# Side-chain changes in an antibody Fv against an ArsR/SmtB family transcription factor

An arginine-rich surface poses a chemical problem: a binder must cover long, flexible side chains while compensating for the water their charged tips lose. This site, on an ArsR/SmtB family transcription factor from Actinomycetes, mixes such arginines with serines, tyrosines and nonpolar residues.

Target sequence: MARLLGPGRARVLAEVRTPATSSQLAVALDLSLGTVSAHLATLRQAGVVTRQRTGRSVYYERTPLGDELVGLITGAVGSPVRR

Starting Fv: VH: EVQLVESGGGLVQPGGSLRLSCAASGYISDLRLMNWVRQAPGKGLEWVGDIDLNSGTINYNQNFKDRFTISRDKSKNTAYLQMNSLRAEDTAVYYCAREEVTDNEVMTITYWGQGTLVTVSS VL: DIQMTQSPSSLSASVGDRVTITCRASESVDSGGDKFLNWFQQKPGKAPKLLIYSASSLQSGVPSRFSGSGSGTDFTLTISSLQPEDFATYYCHQNLNTPLAFGQGTKVEIK

Here is the predicted structure of the unmutated complex.
Amino acid sequence: MARLLGPGRARVLAEVRTPATSSQLAVALDLSLGTVSAHLATLRQAGVVTRQRTGRSVYYERTPLGDELVGLITGAVGSPVRR
Amino acid sequence: EVQLVESGGGLVQPGGSLRLSCAASGYISDLRLMNWVRQAPGKGLEWVGDIDLNSGTINYNQNFKDRFTISRDKSKNTAYLQMNSLRAEDTAVYYCAREEVTDNEVMTITYWGQGTLVTVSS
Amino acid sequence: DIQMTQSPSSLSASVGDRVTITCRASESVDSGGDKFLNWFQQKPGKAPKLLIYSASSLQSGVPSRFSGSGSGTDFTLTISSLQPEDFATYYCHQNLNTPLAFGQGTKVEIK
């Protein structure tokens, strides 16, 4: 299941457990802003992340579908207990 | 790409009213933040206010809040500027300007309309 | 409210010159690791055009001779080798807090 996303995109989806900017994600994952932005665009088009603004700052967060997808990825490898 | 078309400018006497429109076409973003910016002849750019075309939330430059009202028609992807009690100093080109999310994940004005001229003169 | 002050108000330069324009904000426009400072170019009779966003990021399609730097309250736009199409008015702009604000502009004229 994680192979369908690709490792970079799966890492981005997992890291957006709390609302985050692309800059925060780039630092946390040691990826370029361009790479993170491309993954976020794909994940948004798939309906698994959404974004909103405060002032002119933009934040990303998982949708309910995104949470389910992360659960499938983690549940397929380990314990079914999740938050 | 986004195209912006302002309309509604013209000649008006002091104390008069005018309604400007800004119709946007092209890509429909989930974050649609539109600005009104004016420029008096030979002068600099002055921010009038903004509107979120999705939520309808508005911010004004307080200098205009008593006389100008920003509104939108979400289904038409259009913003409006209603200008009342117009004065000679309101003579300017009025631009609408659309923000986009940059790769730094901040919103920045990226698209401008051609502008519409408002002349307040007796 | 954040006031934006540009220097100089105008300058005359020749093709090939290095041009530097400064912008000072009355309070910091840095927040959350981002810089809410932008530069626009405007030619007579035309709408403004975005050059630089977030202080130093070059907008797509803008020549690399344009660069931006600075943080906090002090920012600089630099044109490394002025070209004929660069004679215009330049505005800095803060988008951290409403009311948003432009600098008064810097007119770059041919010498």

Antibody residues are labelled VH or VL and numbered sequentially along each chain. All structures and binding effects here are computed and await experimental confirmation.

In the starting model, VH Asp50 and VH Glu99 form salt bridges with target Arg56. VH Asp30 pairs with target Arg44 and Arg51, and VH Asp52 with target Arg53. In CDR-H3, the backbones of VH Glu105 and VH Met107 hydrogen-bond to those of target Val58 and Arg56, respectively. This design is the first lead, and each variant is built from and compared with the current lead.

## VH Glu99→Ser

The VH Glu99→Ser variant ranks far worse. Serine is too short and neutral to replace this CDR-H3 salt bridge to target Arg56, and the complex can no longer be modelled reliably. The charge pair probably helps anchor the Fv.

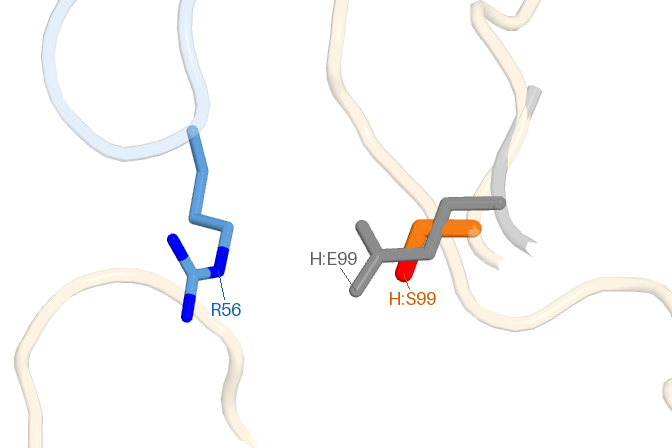
VH Glu99→Ser beside target Arg56, with the old side chain in gray, the new one in orange and the target in blue. Only one of the repeated predictions is pictured each time, with dashes for its possible hydrogen bonds; the text follows the consensus of the predictions, so the two can differ.

## VH Ser29→Glu

VH Ser29→Glu leaves the ranking essentially unchanged and is not kept. Both side chains only graze target Arg51 from CDR-H1, so the added acid finds no salt bridge. A new hydrogen bond between VH Glu105 and target Ser22 brings no evident benefit.

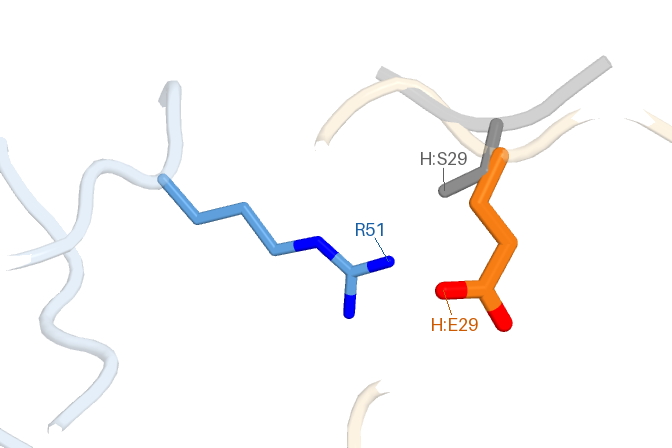
VH Ser29→Glu with target Arg51.

## VL Gly32→Asn + VL Asp34→Asn

With VL Gly32→Asn + VL Asp34→Asn, the design ranks better and becomes the current lead. The contacts do not explain why. VL Asp34 only brushes target Ser23, and neither the old glycine nor the new CDR-L1 asparagines touch the target consistently at this stage. Neither change can be credited alone.

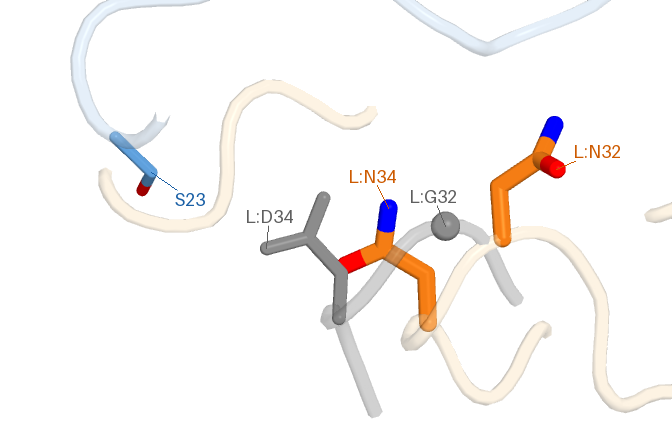
VL Gly32→Asn + VL Asp34→Asn with target Ser23.

## VH Asp50→Ser

VH Asp50→Ser ranks far worse. In CDR-H2, the salt bridge to target Arg56 gives way to a glancing contact. Target Arg51 gains a salt bridge with VH Glu105 but loses its packing against VH Val101. The new charge pair apparently cannot make up for the old one.

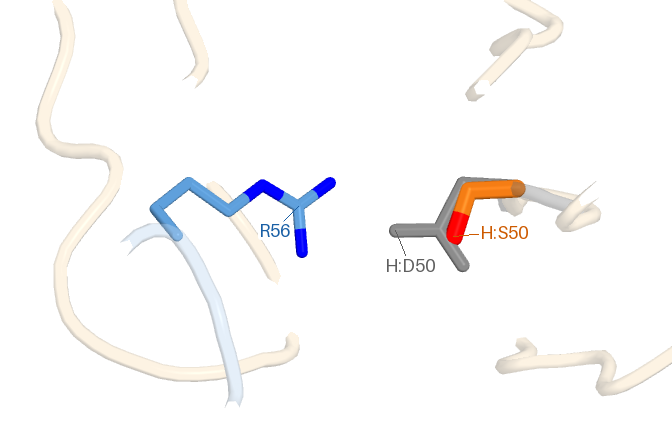
VH Asp50→Ser and target Arg56, with the previous binder superimposed on the new pose.

## VH Asp50→Ile

The VH Asp50→Ile change also ranks far worse, and no dependable binding geometry emerges. Isoleucine offers only hydrocarbon where aspartate pairs with target Arg56, which would probably leave the arginine's charge poorly compensated.

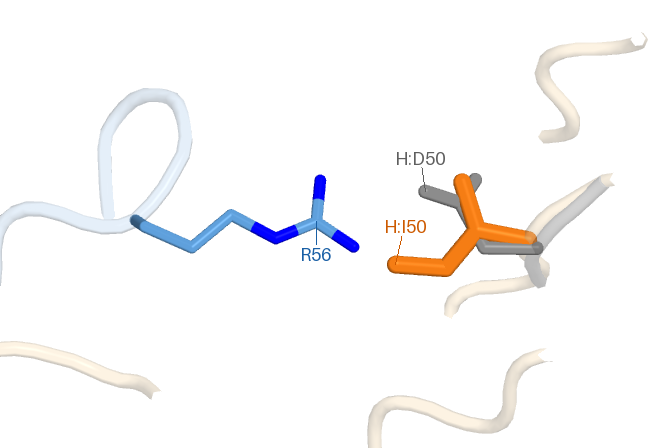
VH Asp50→Ile and target Arg56, with the variant superimposed on the earlier design's pose.

## VH Val101→Pro

After VH Val101→Pro, the design ranks about the same, and the current lead keeps valine. Both residues rest against target Arg51 and Val58, suggesting that either small nonpolar side chain does a similar job in this part of CDR-H3.

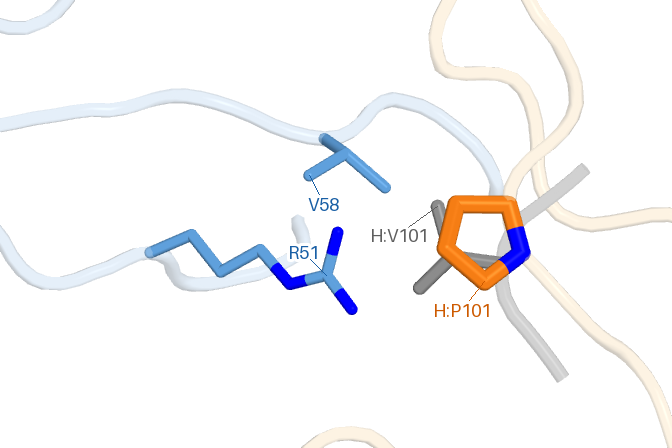
VH Val101→Pro with target Arg51 and Val58.

## VH Asp30→Ser + VH Leu31→Ala + VH Val101→Lys

Combining VH Asp30→Ser + VH Leu31→Ala + VH Val101→Lys gives a variant that ranks far worse. Its placement is uncertain, so any explanation rests on the old contacts. Serine removes the acid that bridges target Arg44 and Arg51, alanine shortens a side chain covering target Arg51, Gln52 and Val58, and lysine would bring positive charge toward target Arg51. Any of these could contribute.

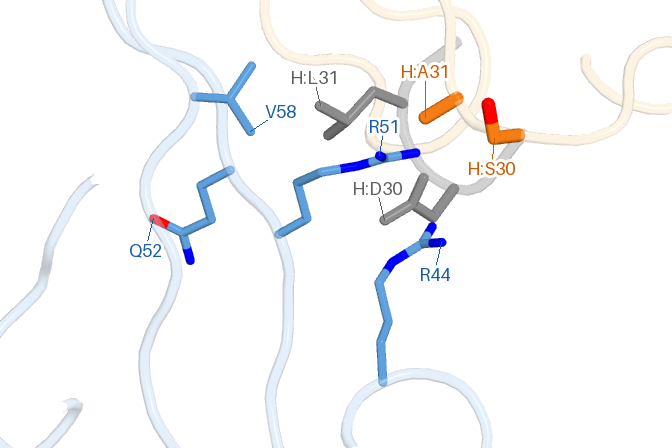
VH Asp30→Ser + VH Leu31→Ala with target Arg44, Arg51, Gln52 and Val58.

## VH Glu105→His

VH Glu105→His ranks better and is carried forward. Histidine preserves the packing against target Ser22 and Tyr60 and the backbone bond to target Val58. It also packs against target Ser37 and hydrogen-bonds to target Ser37 and Tyr60, bonds that glutamate makes in the starting model but lacks in the design being replaced. A ring combining a flat surface with polar nitrogens seems to suit this hydroxyl-rich patch.

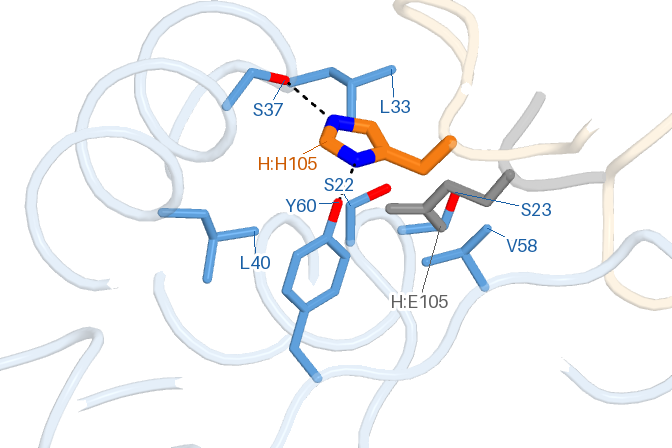
VH Glu105→His among target residues including Ser22, Ser37, Val58 and Tyr60.

## VH Leu31→Phe + VH Glu99→Asp + VH Val101→Glu

The variant carrying VH Leu31→Phe + VH Glu99→Asp + VH Val101→Glu ranks better and takes over as the current lead. Phenylalanine keeps leucine's contacts with target Arg51, Gln52 and Val58 and also reaches target Arg53. The shorter VH Asp99 still pairs with target Arg56, while VH Glu101 trades nonpolar packing for a salt bridge to target Arg51.

Elsewhere, VH Asn35 gains a hydrogen bond to target Arg56, and the VH Asn104 backbone gains one to target Ser22. VH His105 shifts its packing from target Ser37 to Val58. Broader coverage and added charge pairing may both help, but their effects cannot be separated.

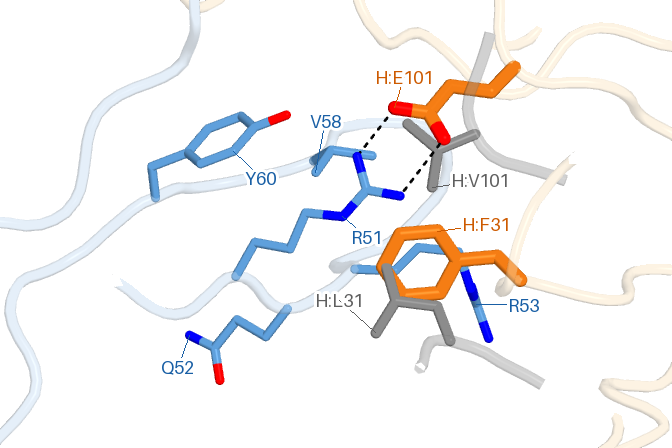
VH Leu31→Phe + VH Val101→Glu with target Arg51, Gln52, Arg53, Val58 and Tyr60.

## VH His105→Asp + VH Met107→Phe

Together, VH His105→Asp + VH Met107→Phe rank worse. Aspartate hydrogen-bonds to target Ser22 and Tyr60 but misses target Ser37. Phenylalanine retains methionine's contacts and adds target Val58, which VH Phe31 loses, perhaps through competition for space. The bond from VH Asn104 to target Ser22 disappears, and VL Asn32, by now in contact with the target, swaps target Ser57 for Gln24. Either change could be responsible.

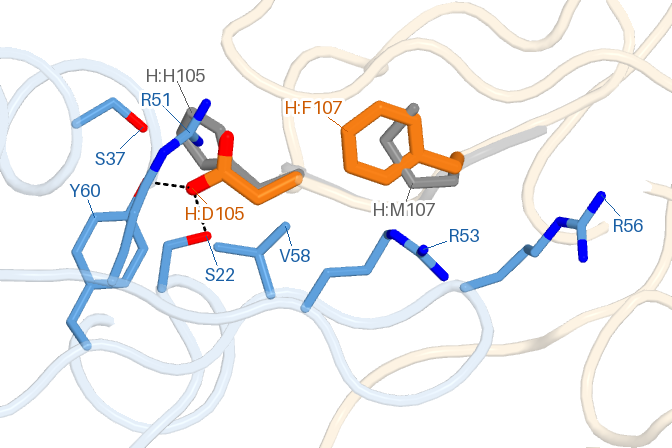
VH His105→Asp + VH Met107→Phe with target residues including Ser22, Ser37, Arg56, Val58 and Tyr60.

## VH His105→Glu

The reversal VH His105→Glu ranks worse. Glutamate keeps the backbone bond to target Val58 and bonds to target Ser22, but gives up the ring's packing and its hydrogen bonds to target Ser37 and Tyr60. VH Asn104 also releases target Ser22, and VL Asn32 releases target Thr21, although VH Met107 gains contact with target Val58. Histidine is thus favored over glutamate in both backgrounds, plausibly because of its shape.

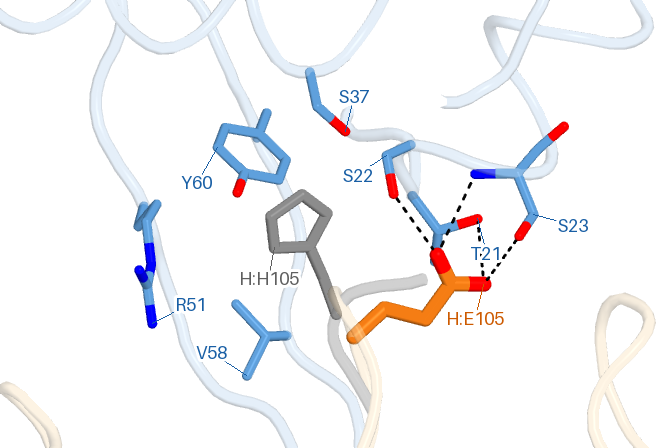
VH His105→Glu with target residues including Thr21, Ser22, Ser37, Val58 and Tyr60.

## VH Leu33→Arg + VH Asp50→Gln + VL Asn32→Gln

With VH Leu33→Arg + VH Asp50→Gln + VL Asn32→Gln, the Fv ranks far worse and cannot be placed with confidence. A positive charge replaces the leucine lying against target Arg53 and Arg56, and the latter loses an acidic partner. The longer VL side chain may also disturb asparagine's contacts with target Thr21, Ser57 and Tyr59. Earlier variants suggest that losing VH Asp50 could be enough, leaving the other changes unresolved.

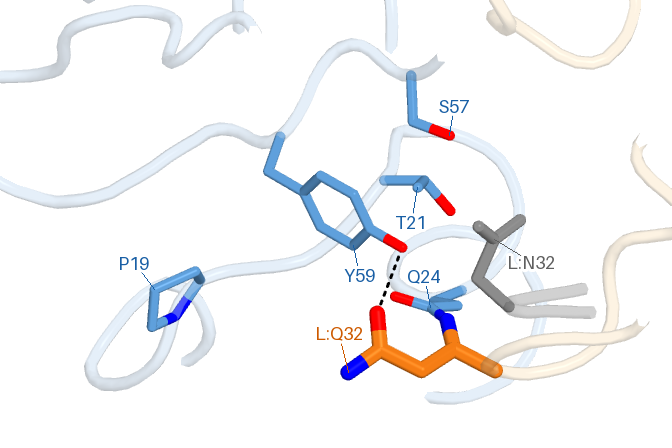
VL Asn32→Gln with target Pro19, Thr21, Gln24, Ser57 and Tyr59.

## VH Leu33→Tyr + VH His105→Ser

The pair VH Leu33→Tyr + VH His105→Ser ranks far worse. Tyrosine, like leucine, lies against target Arg53 and Arg56. Serine keeps contact with target Val58 and engages target Thr21 and Ser22, but loses target Ser37 and Tyr60. VL Asn32 lets go of target Thr21 and Ser57. New contacts, including a hydrogen bond from VH Glu101 to target Tyr60, apparently do not compensate. The missing histidine ring is a plausible cause, though tyrosine's bulk may also matter.

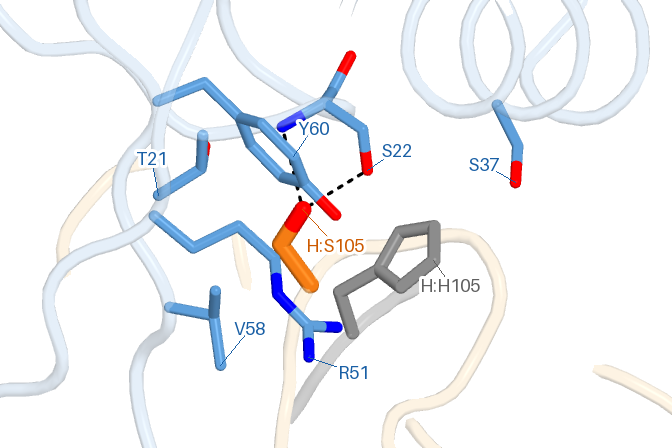
VH His105→Ser with target Thr21, Ser22, Ser37, Arg51, Val58 and Tyr60.

## VH Asp50→Asn

VH Asp50→Asn ranks far worse, with no reliable model of the complex. Asparagine nearly matches aspartate in shape and can hydrogen-bond, but cannot form the salt bridge to target Arg56. Alongside the serine and isoleucine variants, this points to negative charge as the property that matters.

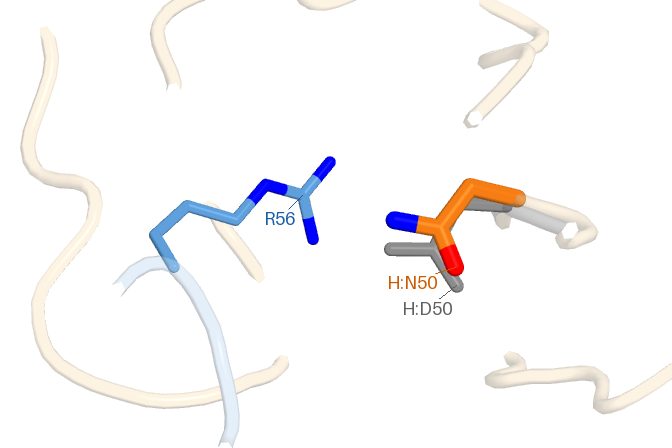
VH Asp50→Asn and target Arg56, with the variant overlaid on the earlier design's pose.

## VH Leu33→Ala + VH Asp50→Gln + VH Asp99→Ser

The combination VH Leu33→Ala + VH Asp50→Gln + VH Asp99→Ser ranks far worse, and its binding geometry is unresolved. It removes both acids paired with target Arg56 and trims the side chain covering target Arg53 and Arg56. The result fits the earlier acid losses but says little about alanine alone.

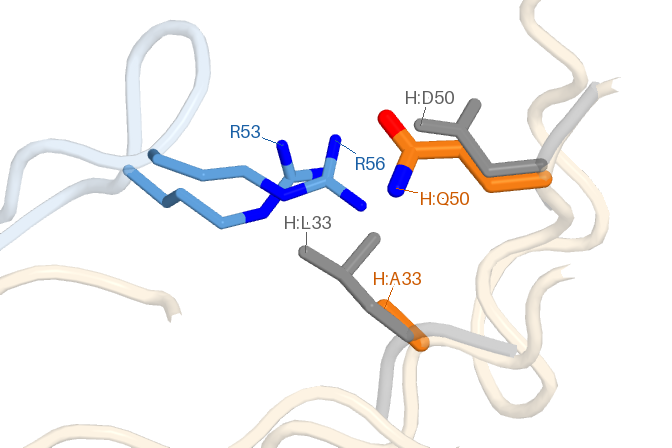
VH Leu33→Ala + VH Asp50→Gln with target Arg53 and Arg56, the variant overlaid on the earlier design's pose.

## The resulting design

The best design overall carries VL Gly32→Asn + VL Asp34→Asn + VH Leu31→Phe + VH Glu99→Asp + VH Val101→Glu + VH Glu105→His. It ranks far better than the start, and its interface is predicted with confidence.

Final Fv: VH: EVQLVESGGGLVQPGGSLRLSCAASGYISDFRLMNWVRQAPGKGLEWVGDIDLNSGTINYNQNFKDRFTISRDKSKNTAYLQMNSLRAEDTAVYYCARDEETDNHVMTITYWGQGTLVTVSS VL: DIQMTQSPSSLSASVGDRVTITCRASESVDSNGNKFLNWFQQKPGKAPKLLIYSASSLQSGVPSRFSGSGSGTDFTLTISSLQPEDFATYYCHQNLNTPLAFGQGTKVEIK

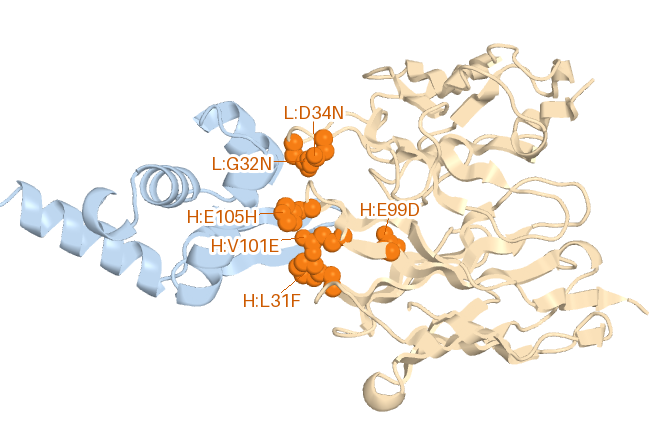
The whole final complex, with the target in pale blue, the Fv in pale orange and side chains that differ from the start as orange spheres.

## What the predictions favor

Above all, the predictions favor acids around target Arg56: aspartate at VH 50, and aspartate or glutamate at VH 99. VH Leu33, VH Met107 and VL Phe36 pack around that arginine. VH Asp30, VH Asp52 and VH Glu101 pair with the other arginines and VH Phe31 covers target Arg51 and Arg53, although none of these supporting roles is tested in isolation.

Near target Ser37 and Tyr60, the models prefer histidine at VH 105, where it both packs and hydrogen-bonds. Neutral amides at VL 32 and VL 34 are favored as a pair, and in the final model they bond to target Thr21, Ser23, Ser57 and Tyr59.

The predictions argue against neutralizing either acid beside target Arg56 or returning glutamate to VH 105. More tentatively, since the evidence comes from combined changes, they disfavor short side chains at VH 105 and positive charges facing the target's arginines.